Sequence variants of a nanobody against thioredoxin

The nanobody described here covers the surface of thioredoxin around its redox-active cysteine pair, where an exposed tryptophan and a proline sit beside several loops and a pair of acidic residues. All structures and binding effects come from computation, not from measurement.

Target sequence: MIDVKDANFDAEVIAKSKTVPVLVDFWAAWCGPCRMLGPVLEKLETDFAGKFILAKVNVDENMAVASKYAIMSIPNVKLFRNGEIIDQFVGALAEEAVKKFLSKHL

Starting nanobody sequence: QVQLVETGGGLVQPGGSLRLSCTASGFPDIDYYLKWVRQAPGKGLEWLSGIESYSGTTTYADSVKGRFTISRDNAKNTLYLQMNSLQPDDTAVYFCAAAGYDYRPDYTEVLMRPYWGQGTQVTVSS

This is the structural model for those sequences.
Amino acid sequence: MIDVKDANFDAEVIAKSKTVPVLVDFWAAWCGPCRMLGPVLEKLETDFAGKFILAKVNVDENMAVASKYAIMSIPNVKLFRNGEIIDQFVGALAEEAVKKFLSKHL
Amino acid sequence: QVQLVETGGGLVQPGGSLRLSCTASGFPDIDYYLKWVRQAPGKGLEWLSGIESYSGTTTYADSVKGRFTISRDNAKNTLYLQMNSLQPDDTAVYFCAAAGYDYRPDYTEVLMRPYWGQGTQVTVSS
Repeated sequence: MIDVKDANFDAEVIAKSKTVPVLVDFWAAWCGPCRMLGPVLEKLETDFAGKFILAKVNVDENMAVASKYAIMSIPNVKLFRNGEIIDQFVGALAEEAVKKFLSKHL
Repeated sequence: QVQLVETGGGLVQPGGSLRLSCTASGFPDIDYYLKWVRQAPGKGLEWLSGIESYSGTTTYADSVKGRFTISRDNAKNTLYLQMNSLQPDDTAVYFCAAAGYDYRPDYTEVLMRPYWGQGTQVTVSS
């Protein structure tokens, strides 16, 4: 799991997604559902054993990236491969639903 | 119509203090995350501090922790930023901003609505 900032988003997400898929979690500290989803994503990163990388972007602290992707609600999750968003979801999902989402692409 | 108006900017010497105020009006909701953001000349936006309107929980960027204090007065609908130990690299336009939020009925998602003030200039130089 990587905490990603405006300054390193291109390197840690766009460029890195050319070698391994990067799951980006857009979140905020005041967001209750975000705090419920975060641990689920971290567990699944471990369970998937390097088949994807979890990157977390705090939308309050990283307004340029949040604006670029027009983040209007959170938690907002985007799966990047080859520099492109290949799938996404919004809202805290249960672990099984997130696992199904990831399995479609991994 | 939501309005955020910043005041309290100005010229100050290194080591000095300023208190910024942000008066809010026209908000339809009671749940807001209020924050201060700055933009130094030629730089991007930098988040400084935030306060959740309901809980009063405050957060700070590492660059200002211990020097800046966010607070609010709900009776006056006013957000404050007390800035101490100011240095030349604190020179910037300071913005008051709000992220209003609505929980969806199942509480799995929060809709954000951003609001911005016009900014107030703070200049730190001798």

Numbering is sequential along each chain and follows no antibody scheme. Each variant is made from, and compared with, the current lead, initially the starting nanobody.

The first variant changes Y to N at position 33 in CDR1 and Y to W at position 107 in CDR3. Binder Y33 rests against target W30 and D60, while Y107 grazes target P33. By the model, the variant is less likely to bind. It has no reliable pose, so lost aromatic packing at position 33 is only a possible cause.

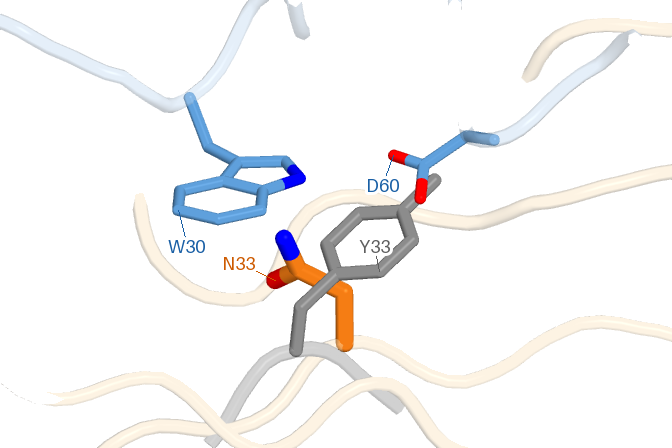
Y to N at binder position 33, with the old side chain gray, the new one orange, and target W30 and D60 blue. Here and below, any dashes link polar atoms that lie close in one sampled model; the text goes by what most predictions agree on, which may be fewer bonds.

In CDR3, Y to I at position 103 accompanies T to V at position 108. Y103 lies against target P33, and T108 shares a backbone hydrogen bond with target A92. Predicted binding becomes less likely. I103 has no stable contact and the pose shifts: V108 meets target W30 and bonds to the target I74 backbone, while binder D106 takes over target A92. The loop appears to slip out of register.

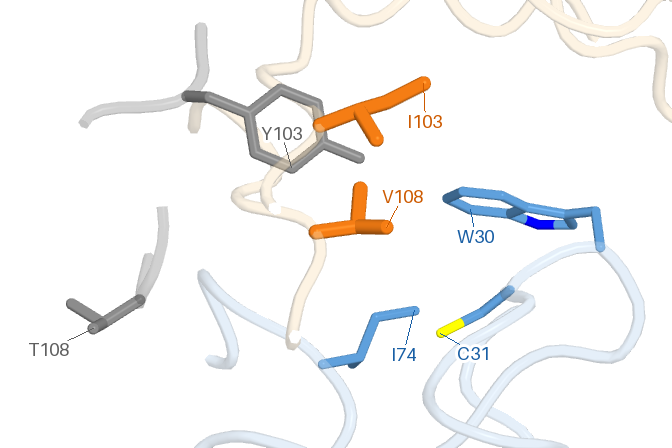
T to V at position 108 and Y to I at position 103 near target W30, C31 and I74, with the old binder overlaid on the new pose.

E to S at position 52 in CDR2 and Y to F at position 107 alter residues that only brush target W30 and P33, respectively. The model finds binding about as likely as before, and the current lead stays. S52 makes no lasting contact and F107 still brushes the proline, suggesting that neither the carboxylate nor the tyrosine hydroxyl contributes much.

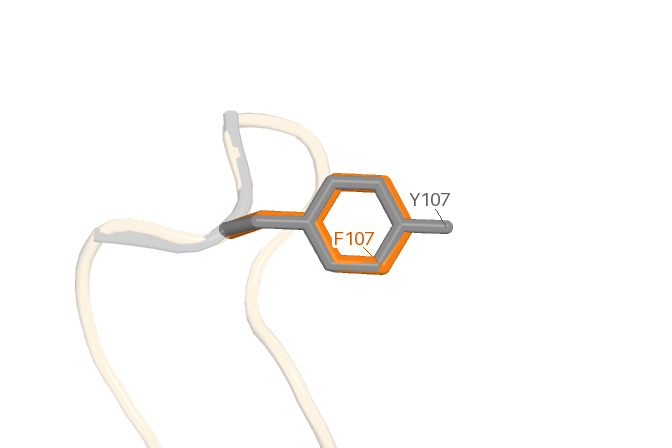
Y to F at position 107, with no target residue near enough to draw.

T to G at position 108 is paired with M to E at position 112 in CDR3. T108 bonds to target A92; M112 nestles among target W30, V59, I71, M72 and I74 and pairs with the M72 backbone. This variant is far less likely to bind, by the model, and cannot be placed reliably. Burying a charge among hydrophobic residues is probably costly, although glycine may also loosen the loop.

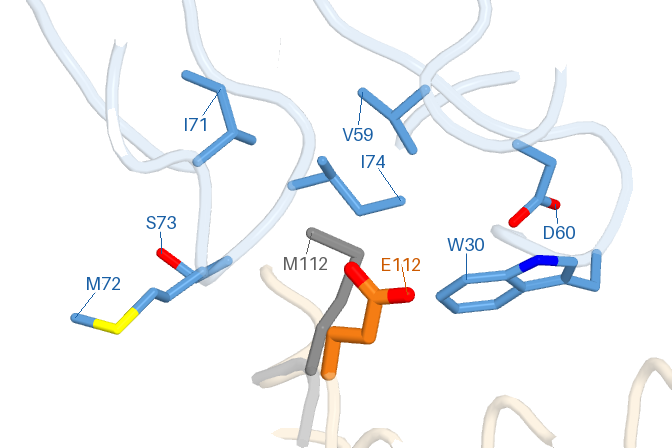
M to E at position 112 among target W30, V59, I71, M72 and I74.

Y to V at position 33 comes with E to P at position 109 in CDR3. Y33 contacts target W30 and D60, while E109 hydrogen-bonds to target S73 and leans on target V90. The computed likelihood of binding falls sharply, and no dependable pose emerges. Proline may distort the segment that pairs with the target backbone, and valine lacks the reach of tyrosine.

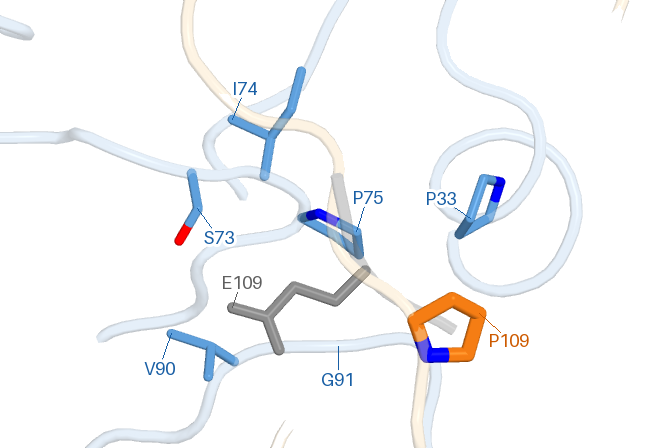
E to P at position 109 near target S73, I74 and V90.

Another variant makes K to M at position 35 in CDR1 and E to M at position 52. K35 forms a salt bridge with target D60, and E52 skims target W30. The model rates binding less likely. In a shifted pose, binder M35 meets target W30, M52 has no stable partner, and Y33 leaves target W30 and D60 for P33. The salt bridge plausibly helps orient the nanobody.

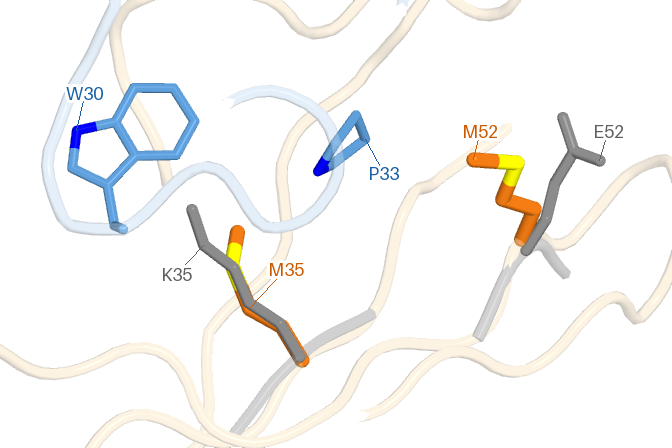
K to M at position 35 and E to M at position 52 near target W30 and P33, with the old binder overlaid on the new pose.

P to D at position 105 and E to T at position 109 both fall in CDR3. P105 has no persistent contact, whereas E109 engages target S73 and V90. The variant is more likely to bind, by the model, and becomes the current lead. D105 stays free, and T109 only grazes target P33, S73, I74, V90 and G91. These contacts do not explain the gain.

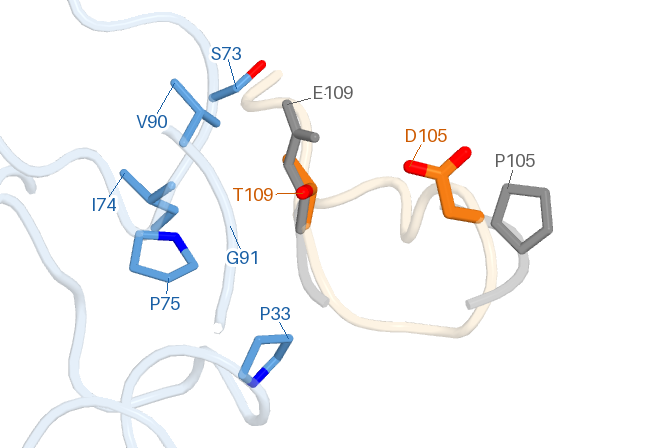
E to T at position 109 and P to D at position 105, with target P33, S73 and V90.

Y to T at position 103 is combined with Y to F at position 107. In the current lead, Y103 covers target P33 and hydrogen-bonds to the target G32 backbone, while Y107 skims the same proline. Binding is predicted to be far less likely. T103 holds neither contact, F107 behaves like its predecessor, and binder A99 reaches target W30. Since F107 is tolerated in an earlier pair, losing Y103 is the likelier cause.

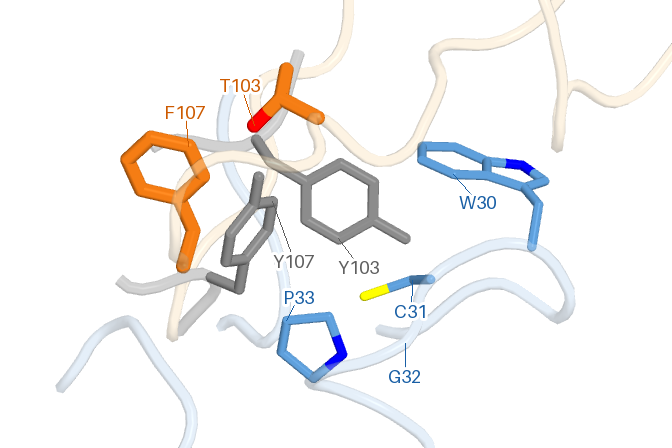
Y to T at position 103 and Y to F at position 107, with target W30, G32 and P33.

Y to F at position 101 and Y to L at position 103 replace CDR3 tyrosines, the former on target W30 and the latter on target G32 and P33. The modelled chance of binding drops. F101 loses steady contact as binder A99 meets the tryptophan, and L103 keeps the proline contact without the hydrogen bond. Either tyrosine's hydroxyl may help position its ring.

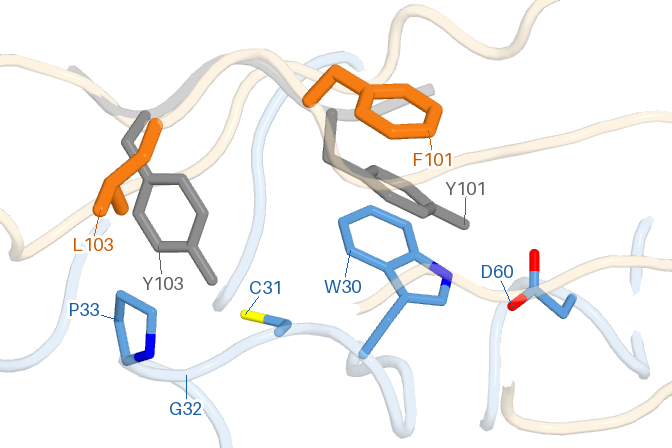
Y to L at position 103 and Y to F at position 101, with target W30, G32, P33 and D60.

Y to L at position 101 is tested with V to S at position 110 in CDR3. Both original residues touch target W30, and V110 also contacts target P33 and pairs with the target I74 backbone. Predicted binding is essentially unchanged, and neither mutation is kept. L101 disengages and binder Y103 leaves the proline, but S110 retains the backbone bond and touches target W30 and C31. New contacts may compensate, including a salt bridge from binder D31 to target R35 and a hydrogen bond from binder T59 to target E61.

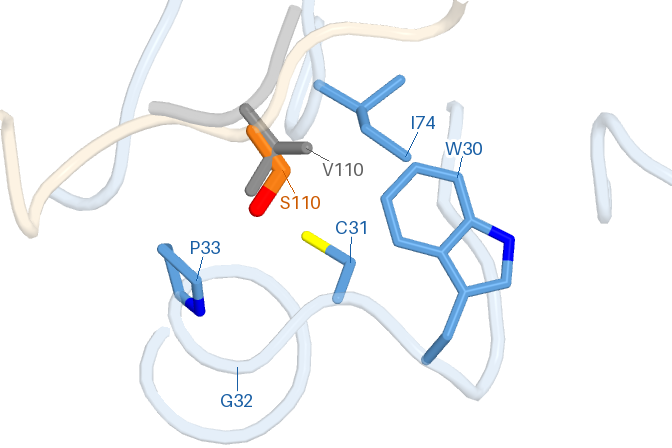
V to S at position 110 beside target W30, C31, P33 and I74.

Y to L at position 107 and T to N at position 108 change neighbours that respectively brush target P33 and bond to target A92. By the model, the result is less likely to bind. L107 drifts toward target V90 and G91, while N108 keeps the backbone bond and adds hydrogen bonding and packing with target A92. The contacts offer no clear reason for the decline.

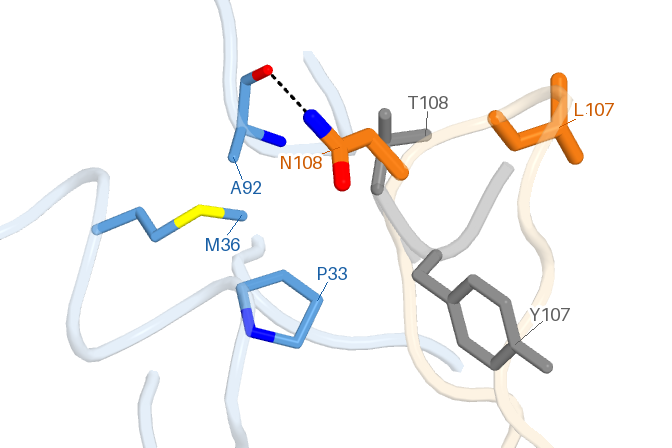
T to N at position 108 and Y to L at position 107, with target P33, M36 and A92.

A to Y at position 99 in CDR3 joins Y to N at position 101. A99 lightly touches target D60, and Y101 rests on target W30. The model makes binding much less likely. Y99 now lies against the tryptophan, which N101 scarcely reaches, so a ring at position 99 apparently cannot stand in for one at 101.

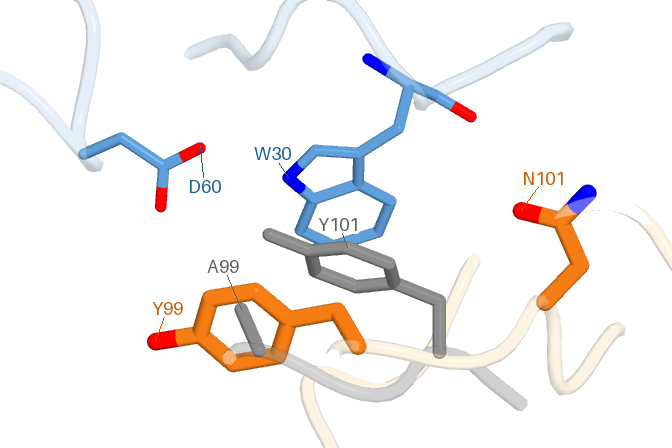
A to Y at position 99 and Y to N at position 101, with target W30 and D60.

Y to R at position 101 and Y to D at position 103 put charges in place of the rings that contact target W30, G32 and P33. Computed binding is far less likely. R101 still lies along the tryptophan, but D103 has no stable contact. As with threonine, a short polar residue at position 103 seems unable to cover the proline.

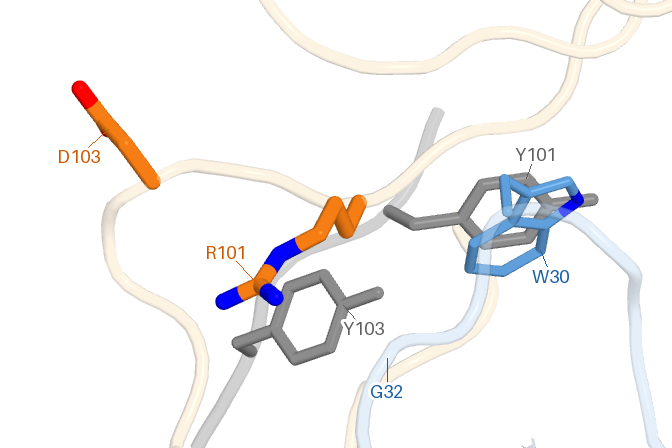
Y to D at position 103 and Y to R at position 101 near target W30 and G32, with the old binder overlaid on the new pose.

A to K at position 99 accompanies M to V at position 112. A99 grazes target D60, and M112 fills the hydrophobic patch between target W30 and I74. The variant is much less likely to bind, by the model, and its pose is uncertain. Branched valine may be too short for the patch, or lysine may crowd the interface.

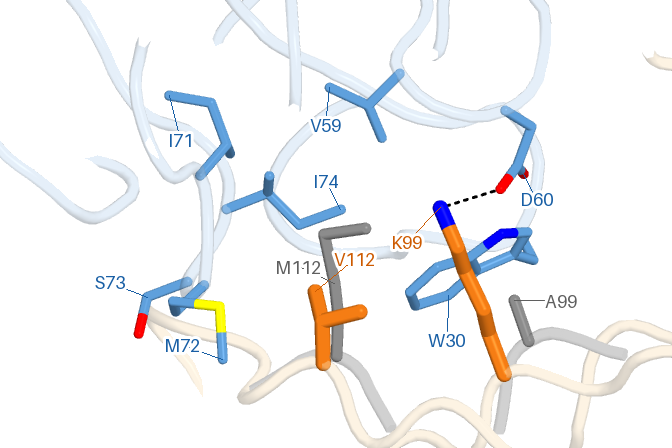
M to V at position 112 and A to K at position 99, with target W30, D60, M72 and I74.

T to G at position 109 is paired with V to D at position 110. T109 makes only glancing contacts, while V110 sits on target W30 and P33 and bonds to target I74. The predicted chance of binding falls steeply, with no trustworthy pose. Because serine is tolerated at position 110 in another pair, a buried charge or glycine's flexibility is a likelier cause than the loss of valine itself.

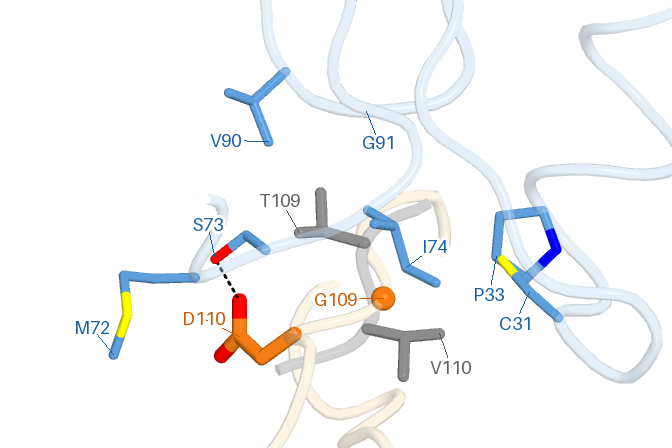
V to D at position 110 and T to G at position 109, with target C31, P33, S73 and I74.

D to I at position 29 in CDR1 comes with T to D at position 108. Binder D29 has no steady target partner, and T108 pairs with the target A92 backbone. The model finds this variant more likely to bind, making it the current lead. I29 stays off the target and D108 preserves the bond. Binder A99 and V110 gain contact with target W30 and I74, respectively, while binder M112 and W116 lose target V59 and M63. This resettling may help, but neither mutation can be credited alone.

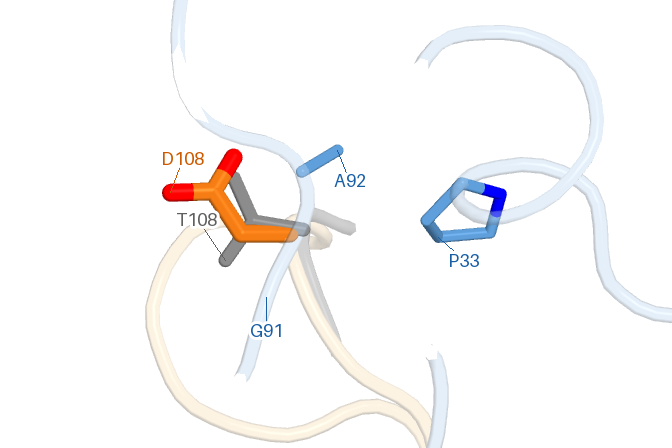
T to D at position 108 near target P33, G91 and A92.

D to Y at position 102 in CDR3 is combined with D to T at position 108. D102 has no lasting contact, and D108 holds the bond to target A92. Binding becomes less likely, by the model. Y102 finds no partner, T108 loses the bond, and binder T109 pairs with target I74 as V110 leaves target W30 and C31. The loop again seems to change register.

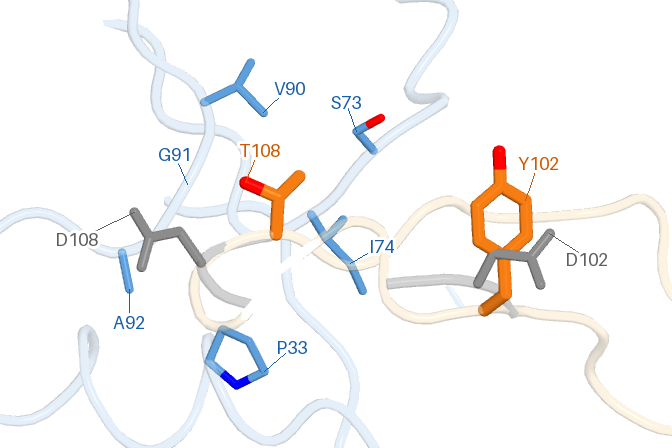
D to T at position 108 and D to Y at position 102, with target P33, I74, V90 and A92.

R to D at position 104 in CDR3 is likewise combined with D to T at position 108. R104 has no stable contact, while D108 bonds to target A92. By the model, this variant is far more likely to bind, and it becomes the current lead. T108 keeps the backbone bond and also nestles against target A92; D104 remains free. The contrast with the preceding variant suggests that the partner mutation matters, perhaps through loop shape or charge, since direct contacts explain little.

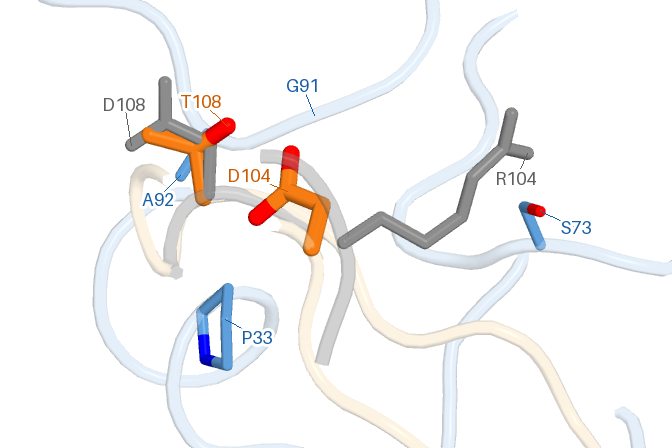
D to T at position 108 and R to D at position 104, with target P33, S73, G91 and A92.

Y to L at position 101 and T to D at position 108 alter the residues lying against target W30 and A92. Predicted binding is far less likely, and no reliable pose results. Each mutation appears earlier in a neutral or favorable pair, so their effects probably depend on the surrounding loop sequence.

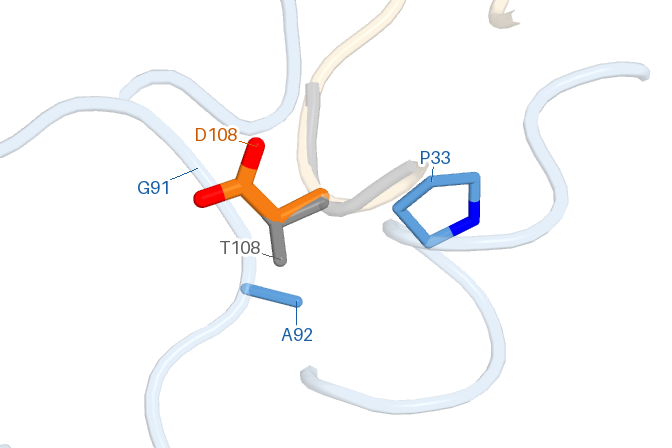
T to D at position 108 beside target P33, G91 and A92.

The best design overall carries D to I at position 29, R to D at position 104, P to D at position 105 and E to T at position 109. Its interface is confidently predicted, and the model rates it far more likely to bind than the starting nanobody.

Final nanobody sequence: QVQLVETGGGLVQPGGSLRLSCTASGFPIIDYYLKWVRQAPGKGLEWLSGIESYSGTTTYADSVKGRFTISRDNAKNTLYLQMNSLQPDDTAVYFCAAAGYDYDDDYTTVLMRPYWGQGTQVTVSS

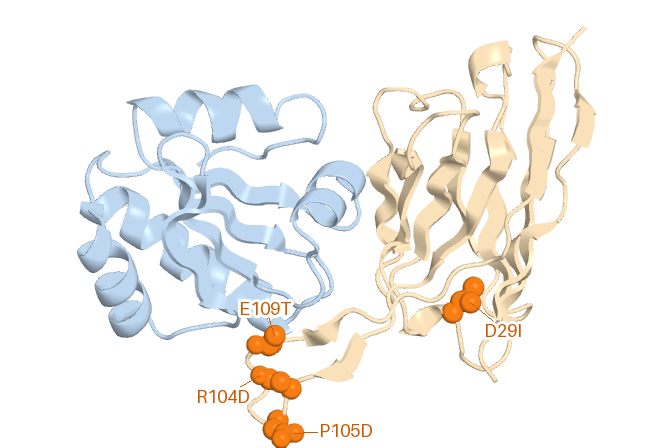
The final complex, with thioredoxin pale blue, the nanobody pale orange, and side chains that differ from the start as orange spheres.

The predictions favor a CDR3 whose backbone at positions 108, 110 and 112 pairs with target A92, I74 and M72, respectively. In the best design, that means threonine at 108, a small uncharged residue at 110, and a long hydrophobic methionine at 112. Binder tyrosines at 33 and 101 flank target W30, and another at 103 covers target P33; every variant replacing Y103 fares worse, though always with a second mutation. Binder K35 supplies a positive charge for target D60, while framework V37, L45, W47 and W116 cover target D60, E61 and M63.

Predicted gains come with changes at the margins of this interface, including aspartates at binder positions 104 and 105, and added contacts alone do not ensure a gain. As far as paired mutations allow a judgment, the model disfavors acidic residues at 110 or 112, short side chains at 33, 103 or 112, bulky ones at 99, glycine or proline in the backbone-paired segment, and loss of the charge at 35.